Biochemist: This site mixes greasy helical side chains with charged residues and exposed backbone, so a binder has to bury carbon without stranding polar groups. The protein is the bacterial peptidoglycan beta-N-acetylmuramidase NamZ C-terminal domain-containing protein, possibly just one domain of it.

The target sequence is: MGSIYWYASTCYFEGTALSEGRGTEKPFQIFGHPDLPKNMYAFTPISRDGAKEPKLKDKLCYGWNISGDEAAIVQSIEEKGIQLDWLVEAYKLFPNKEQFFLKPKSGKPTDYFFNKLAGNDDLRQQLMAGKTATEIKANWQPDLQAFKKIRKKYLLYPDFE

The starting minibinder, 63 residues long, is: MLEEEFLEELKDFFDKNGDFSEEEIEEFLKAFRFFLKYFALTNFSNPFVFKKFFELLIDYFKR

Here is the predicted structure of the unmutated complex.
């Protein structure tokens, strides 16, 4: 359940050069890259059910493991909400910043996978500008109308044959 | 409220689209309420991430 609770905070790593932990037992709770400092948490993504070809497969990565007691994870999120501090720190630590965000083949900013995860280009721009997690979150607003569309679409078109 | 209406629609979805145990449905709904609370209230809505989260949750309960 920890991967599910952390997903809203760590899903953004899937749009970066970092492993988001697919190919481990703890996707979205373990994330990192071979070029991060070697004194950080070490892990190696491997082929598994649900992630046959994970990002950075068979490569030793360094980063974070934020897994742990499920009740403690829930409490942390209840106190702080969505937590972007690891994403901000990963950008700061990454040596080759031009390669931090996975580039789209089209070259169009709207086609960055990171931007699809964020729902806009603002988060990518704020990270590159050196904004803190607090500064980034200060600009967020609920989009109630978009939320209603997601709910309606998902519930009214449940999979269609 | 919107949350309660949404949860009723979600329960109808499970009744129509799968043989989930009552325990599985309750655990799923607990996780989904948690996501909605922190995703909808603490950042802007994102249909793409919402769909990916739902897929992650379905996969978790399948195995």
């Amino acid at each position: 359940m920890g991967s599910i609770y952390w997903y809203a905070s760590t899903c953004y790593f899937e749009g970066t050069a970092l492993s988001e932990g697919r190919g481990t037992e703890k996707p979205f709770q373990i994330f990192g890259h071979p070029d991060l400092p070697k004194n950080m948490y070490a892990f190696t993504p491997i082929s598994r059910d649900g992630a046959k070809e994970p990002k950075l497969k068979d490569k030793l990565c360094y980063g974070w493991n934020i897994s742990g007691d499920e009740a403690a994870i829930v409490q942390s999120i209840e106190e702080k909400g969505i937590q972007l501090d690891w994403l901000v720190e990963a950008y700061k630590l990454f040596p080759n910043k031009e390669q931090f965000f996975l580039k789209p083949k089209s070259g169009k900013p709207t086609d960055y996978f990171f931007n699809k995860l964020a729902g806009n280009d603002d988060l990518r721009q704020q990270l590159m500008a050196g904004k803190t997690a607090t500064e980034i979150k200060a600009n967020w607003q609920p989009d109630l109308q978009a939320f209603k569309k997601i709910r309606k679409k998902y519930l009214l078109y449940p999979d269609f044959e | 409220m919107l949350e309660e209406e949404f949860l009723e629609e979600l329960k109808d979805f499970f009744d129509k689209n799968g043989d989930f145990s009552e325990e599985e449905i309750e655990e799923f709904l607990k996780a989904f309420r948690f996501f909605l609370k922190y995703f909808a209230l603490t950042n802007f809505s994102n249909p793409f991430v919402f769909k990916k989260f739902f897929e992650l949750l379905i996969d978790y309960f399948k195995r």

Structural biologist: Every structure and effect on binding here is computed, not measured. Each mutant is compared with the reference, the best design so far.

Biochemist: After S45H, how well does this binder bind?

Structural biologist: Probably about as well as before. Loop residue Ser45 rests on target Asp143, whereas histidine only grazes target Ile150. The binder shifts and finds target Phe147 with other residues, to no net advantage, so the reference stays.

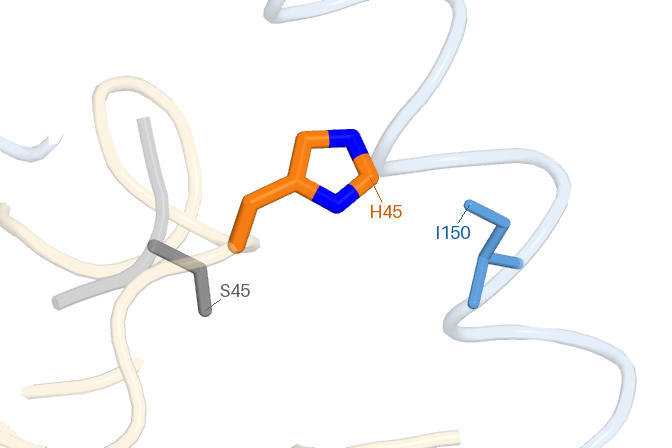
S45H near target Ile150, with the old binder laid onto the new pose; in close-ups, old side chains are gray, new ones orange and target residues blue. These views use one predicted model apiece and draw its polar contacts as dashes; only those that persist from model to model count as bonds in the text.

Biochemist: Is Y38V/F44Q/L56F worse at binding than the reference?

Structural biologist: No, it is predicted to be better, and becomes the reference. In helix 2, Val38 trades tyrosine's contacts with target Glu78 and Gly81 for Ala8 and Ile82. Gln44 settles against target Ile82 and Trp140. In helix 3, Phe56 keeps target Ile4 and Tyr7 and adds Ser3, Pro27 and Phe28. Broader nonpolar coverage may help, though no replacement is isolated.

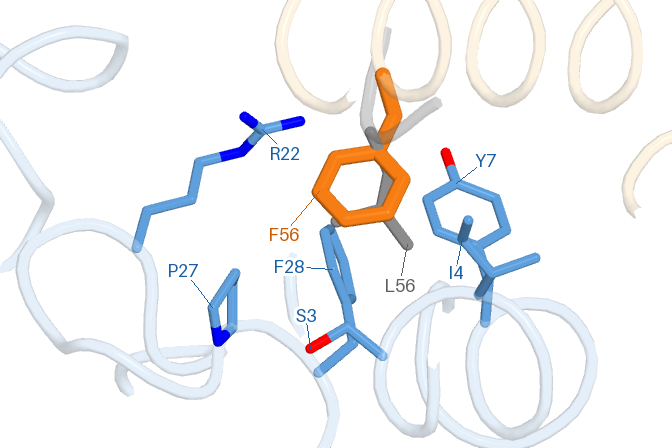
L56F by target Ile4, Tyr7, Pro27 and Phe28, with the old binder laid onto the new pose.

Biochemist: Say we engineer in L29V/L41F. Gain, loss, or no real change?

Structural biologist: No real change is predicted, so neither is kept. Position 29 has no lasting target contact either way, and position 41 merely swaps target Glu78 for Gly81.

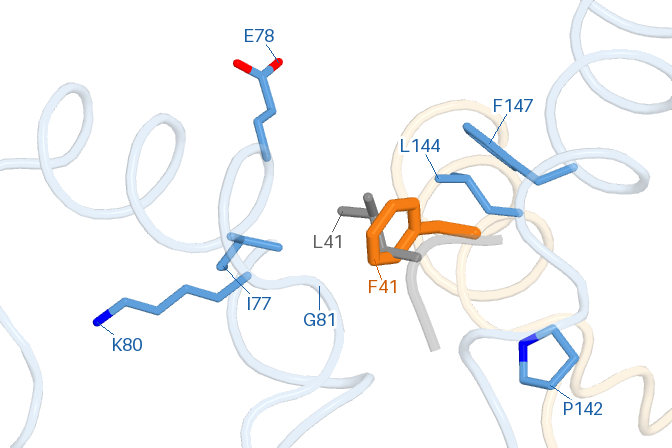
L41F beside target Glu78, Lys80 and Gly81.

Biochemist: Does it bind better with R33F/V38L/F48Y?

Structural biologist: No, about the same in the model, and the reference stands. Phe33 newly reaches target Arg151 and Tyr154, Leu38 exchanges target Ile82 for Gly81, and Tyr48 keeps phenylalanine's partners, target Phe113, Lys116 and Leu117. One salt bridge forms and another breaks, so gains and losses may cancel.

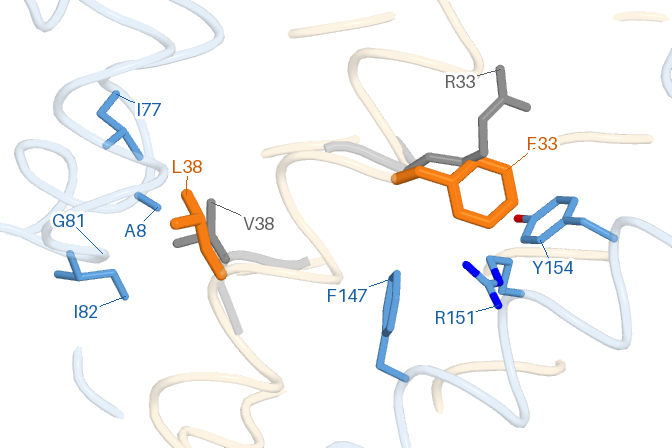
V38L and R33F with target Ala8, Ile77, Arg151 and Tyr154.

Biochemist: How does it bind after L41R?

Structural biologist: Probably better than before, and Arg41 is carried forward. Leucine only leans on target Glu78, while arginine hydrogen-bonds to its backbone. Carbonyls at the end of a helix often lack partners, which plausibly suits a long, positive donor.

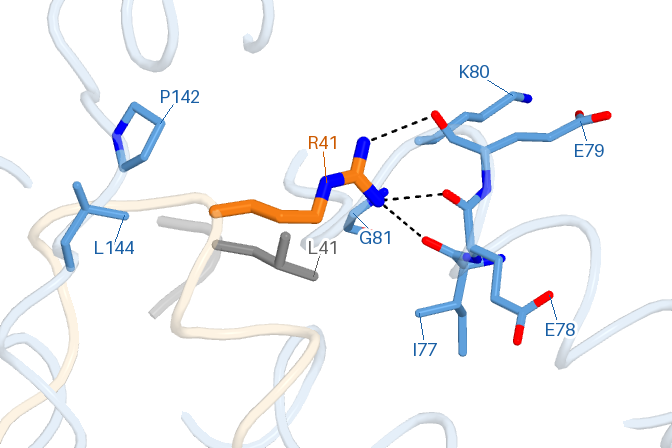
L41R near target Glu78, Glu79 and Lys80.

Biochemist: Is F34P/F39M/A40G/T42I worse than the reference?

Structural biologist: Yes, predicted to be far worse, and dropped. There is no reliable placement from which to read new contacts. In the reference, Phe34 covers target Tyr5, Val74 and Ile77, Phe39 covers Ala8 and Ile82, Ala40 brushes Pro142, and Thr42 meets Trp140. Proline and glycine may destabilize helix 2, but the blame cannot be divided.

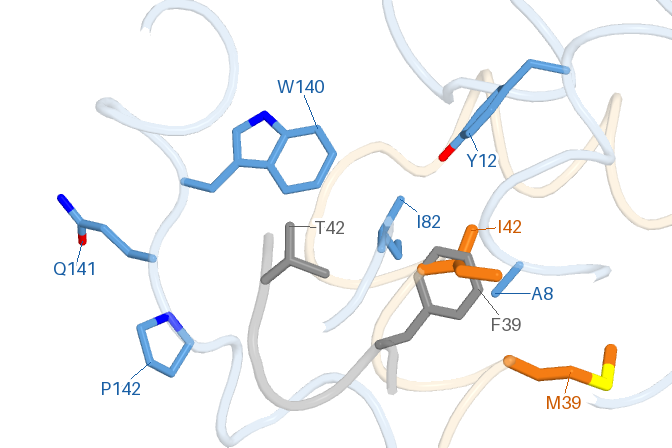
T42I and F39M near target Ala8, Ile82 and Trp140, with the mutant laid onto the earlier pose.

Biochemist: Gain, loss, or no real change with F53Y?

Structural biologist: No real change is expected, so Phe53 stays. Its ring lies against target Ile4 and Tyr7. Tyrosine keeps Tyr7 and hydrogen-bonds to the Ile4 backbone, perhaps only repaying the cost of taking a hydroxyl out of water.

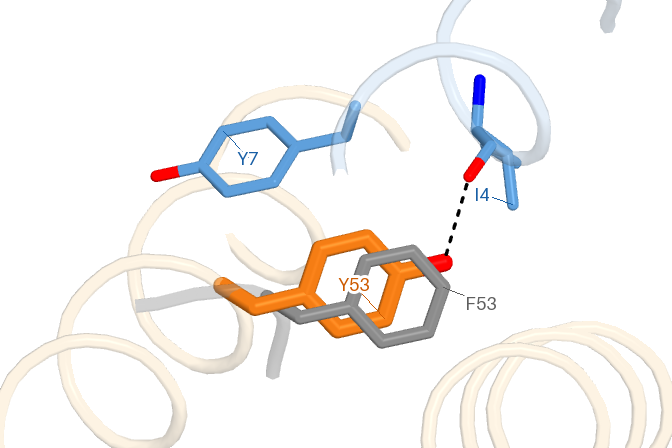
F53Y beside target Ile4 and Tyr7.

Biochemist: Does E9N/F39L/A40L/R41M improve binding?

Structural biologist: No, it is predicted to be about the same, and is not kept. Asn9 loses a faint touch on target Leu155, Leu39 loosens from Ala8 and Ile82, and Met41 contacts Glu78 without the hydrogen bond. Leu40 reaches target Ile150, which may help compensate. Arginine at 41 is apparently not indispensable.

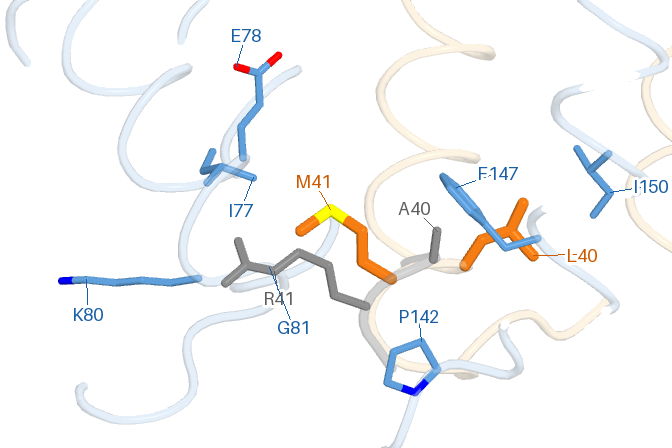
R41M and A40L with target Glu78 and Ile150.

Biochemist: After N46H/F53M, how well does it bind?

Structural biologist: Probably less well, so the reference holds. Loop residue Asn46 hydrogen-bonds to the backbone of target Leu117, whereas histidine keeps only the contact with Gly119. Met53 retains target Tyr7 but loses Ile4. Either loss could matter.

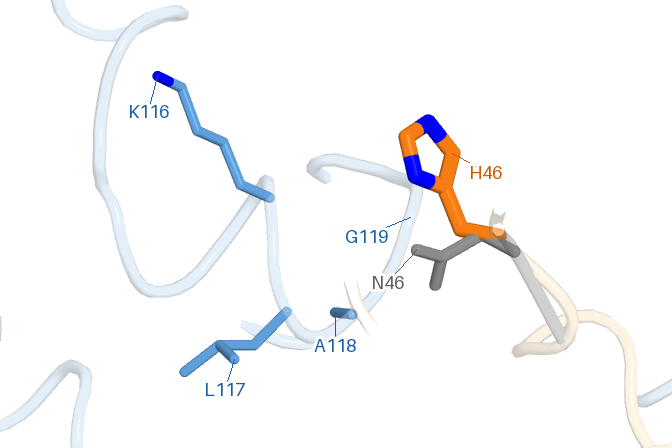
N46H by target Lys116, Leu117, Ala118 and Gly119.

Biochemist: Is T42D/R63Q worse than the reference?

Structural biologist: No, it is modelled as better, and both are retained. Asp42 gives up threonine's backbone bond to target Asp143 but stays on Trp140, hydrogen-bonds to the Ile82 backbone and forms a salt bridge with Lys137. Terminal Gln63 just skims target Asp49 and Gly50. The well-partnered carboxylate is the likelier contributor, though it is not tested alone.

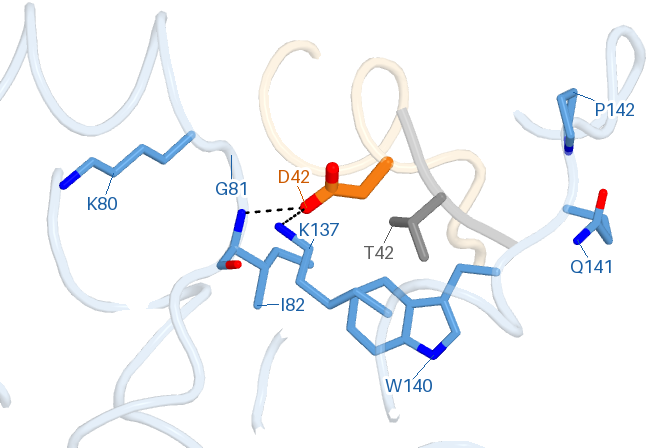
T42D among target Ile82, Lys137 and Trp140.

Biochemist: Say we introduce N46H/F50I. Gain, loss, or no real change?

Structural biologist: A predicted loss, and it is set aside. Asn46 bonds to the backbone of target Lys116 and Leu117; histidine bonds instead to Leu117, Ala118 and Gly119. Ile50 keeps phenylalanine's contact with target Ile150. Elsewhere, Arg41 loses its bond to target Glu78, so the ring may be accommodated at a cost to other contacts.

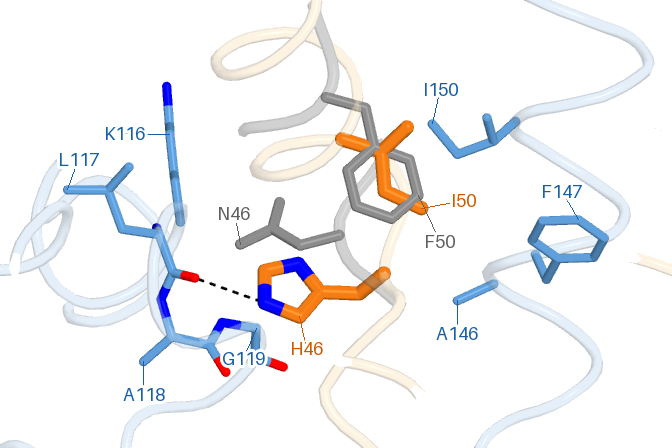
N46H and F50I with target Lys116 through Gly119 and Ile150.

Biochemist: Does it bind better with F14M/A31G/F35L/A40R?

Structural biologist: Yes, better by prediction, making this the reference. Positions 14 and 40 have no persistent target contact before or after. Gly31 eases off target Ile4, and Leu35 keeps Ala8 but releases Tyr7. Meanwhile, binder Asp59 gains a salt bridge to target Arg22. Smaller side chains may let the helices reseat, but the replaced residues' own contacts don't explain the gain.

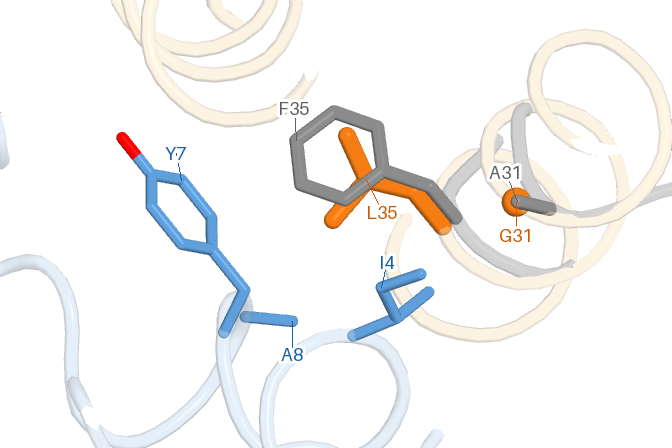
F35L and A31G facing target Ile4, Tyr7 and Ala8.

Biochemist: How does it bind after N46H/K52R/F53M?

Structural biologist: Probably less well, so none is kept. Arg52 forms a salt bridge with target Glu14, which lysine only approaches. However, His46 moves its backbone bonding from target Lys116 and Leu117 to Ala118, and Met53 again loses target Ile4. The new charge pair seems insufficient to compensate.

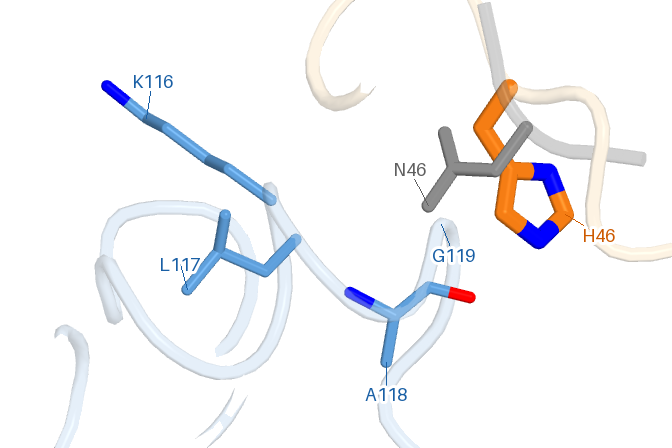
N46H beside target Lys116 through Gly119.

Biochemist: Is N46H/V49M worse than the reference?

Structural biologist: Yes, far worse in the prediction, and it is discarded. His46 bonds to target Leu117 but not Lys116. Val49, in helix 3, nestles among target Tyr7, Cys11 and Leu117, while methionine holds no consistent contact, perhaps being too long for the space.

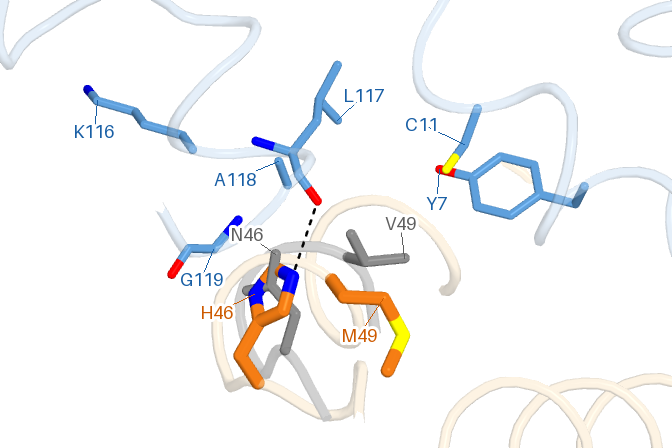
N46H and V49M with target Tyr7, Cys11 and Leu117.

Biochemist: Gain, loss, or no real change from F6L/L10V?

Structural biologist: A computed loss, leaving the reference in place. In helix 1, Leu6 keeps target Leu155 and adds Arg151, and Val10 newly grazes Leu155. Those contacts don't account for it; smaller side chains might weaken the binder's own core.

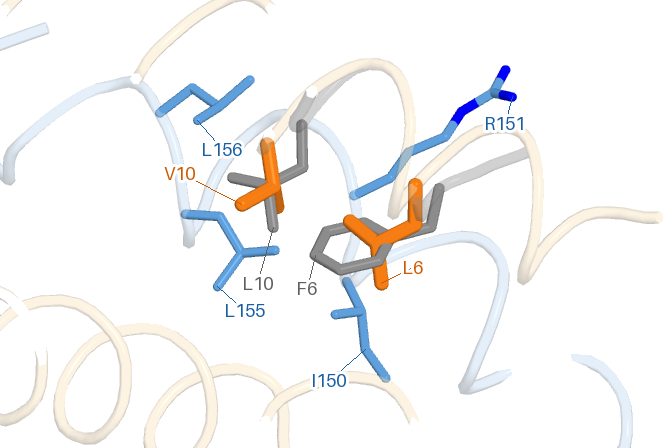
F6L and L10V near target Arg151 and Leu155.

Biochemist: Does E9Q/N46H/V49M bind better?

Structural biologist: No, it is expected to be worse, and is dropped. Position 9 stays clear of the target. His46 bonds to target Ala118 instead of Lys116 and Leu117, and Met49 touches Tyr7 and Cys11 but misses Leu117. Every His46 mutant so far is predicted to bind less well, which implicates histidine, although it never appears alone.

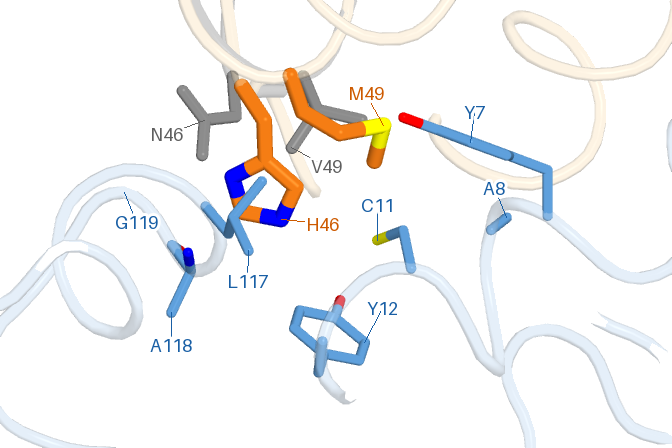
N46H and V49M near target Tyr7, Cys11 and Ala118.

Biochemist: After F32L, how well does it bind?

Structural biologist: Probably far less well, so Phe32 stays. Neither side chain holds a target contact, and the interface offers little explanation beyond Tyr60 leaving target Ser3. My inference is that the ring supports the binder's fold from helix 2.

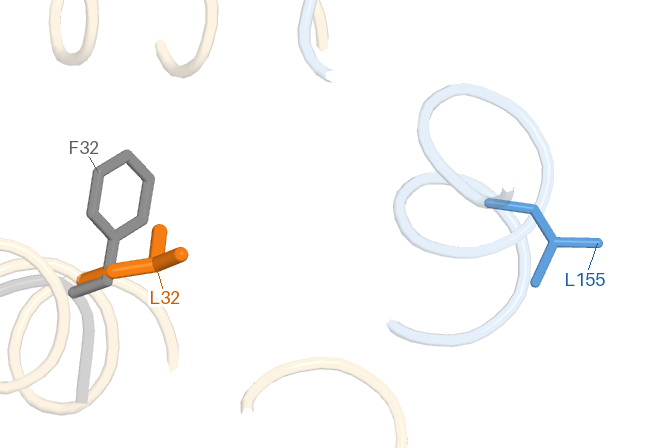
F32L with target Leu155.

Biochemist: Is E23K/F28A worse than the reference?

Structural biologist: No, it is predicted to be better, and becomes the reference. Both positions lie in helix 2 without stable target contacts, before or after. Binder Glu27 now meets target Met1, and Phe56 regains target Ile4, so the benefit may be indirect.

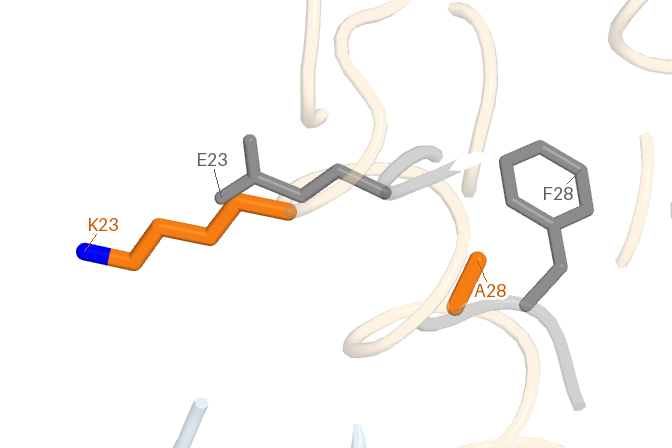
E23K and F28A, with no target residue close enough to be drawn.

Biochemist: Say we engineer in V49L/F53W. Gain, loss, or no real change?

Structural biologist: A large predicted loss, so the reference stays. Leu49 keeps target Leu117 and adds Cys11, and Trp53 keeps Ile4 and Tyr7, so their contact partners don't explain it. Enlarging two neighbors on one helix face may crowd the interface; Tyr60 does lose its bond to the backbone of target Met1.

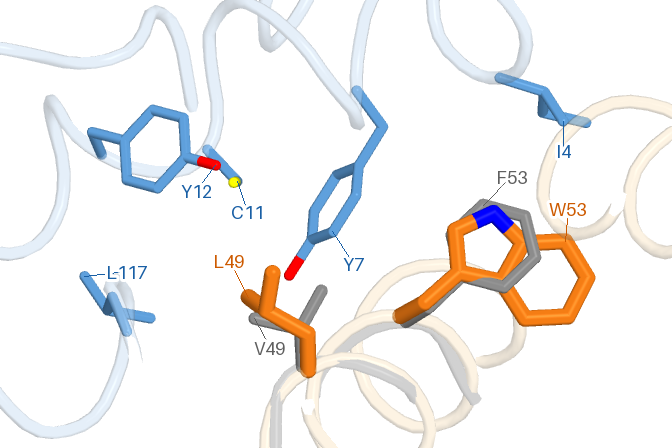
V49L and F53W among target Ile4, Tyr7, Cys11 and Leu117.

Biochemist: Which design is best overall?

Structural biologist: The one carrying F14M/E23K/F28A/A31G/F35L/Y38V/A40R/L41R/T42D/F44Q/L56F/R63Q. It is predicted to bind far better than the start, with a confidently modelled interface.

Its sequence is: MLEEEFLEELKDFMDKNGDFSEKEIEEALKGFRFLLKVFRRDNQSNPFVFKKFFEFLIDYFKQ

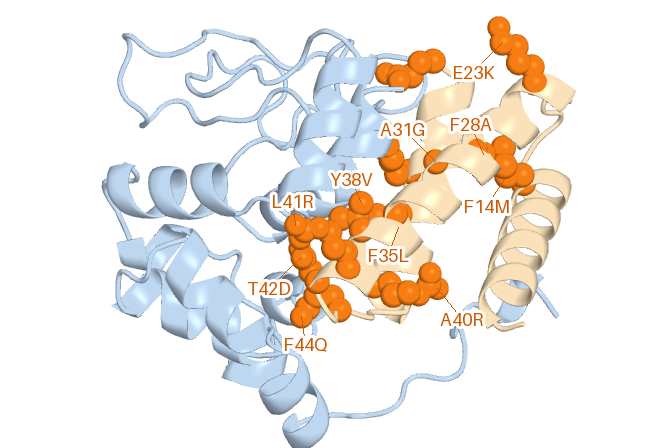
The final complex, with the target pale blue, the binder pale orange and side chains that differ from the start as orange spheres.

Biochemist: So what does this target want from a binder?

Structural biologist: The predictions favor nonpolar coverage with well-placed polar anchors. Binder Phe53, Phe56, Leu57, Tyr60 and Phe61 surround target Ile4, with Phe53 and Phe56 also on Tyr7. Binder Phe34, Leu35, Val38 and Phe39 cover the patch around target Ala8, Ile77 and Ile82. Against target Leu117, the predictions favor an aromatic ring at 48 and a compact valine at 49.

Among polar groups, they favor Arg41 donating to the backbone of target Glu78 through Lys80, Asp42 paired with target Lys137, and Asn46 bonding to the backbone of target Lys116 and Leu117. Binder Lys37 and Asp59 add salt bridges to target Glu78 and Arg22.

They argue against shrinking Phe32 to leucine and, from combined replacements only, against histidine at 46, larger residues at 49, methionine or tryptophan at 53, trimming positions 6 and 10 together, and proline within helix 2.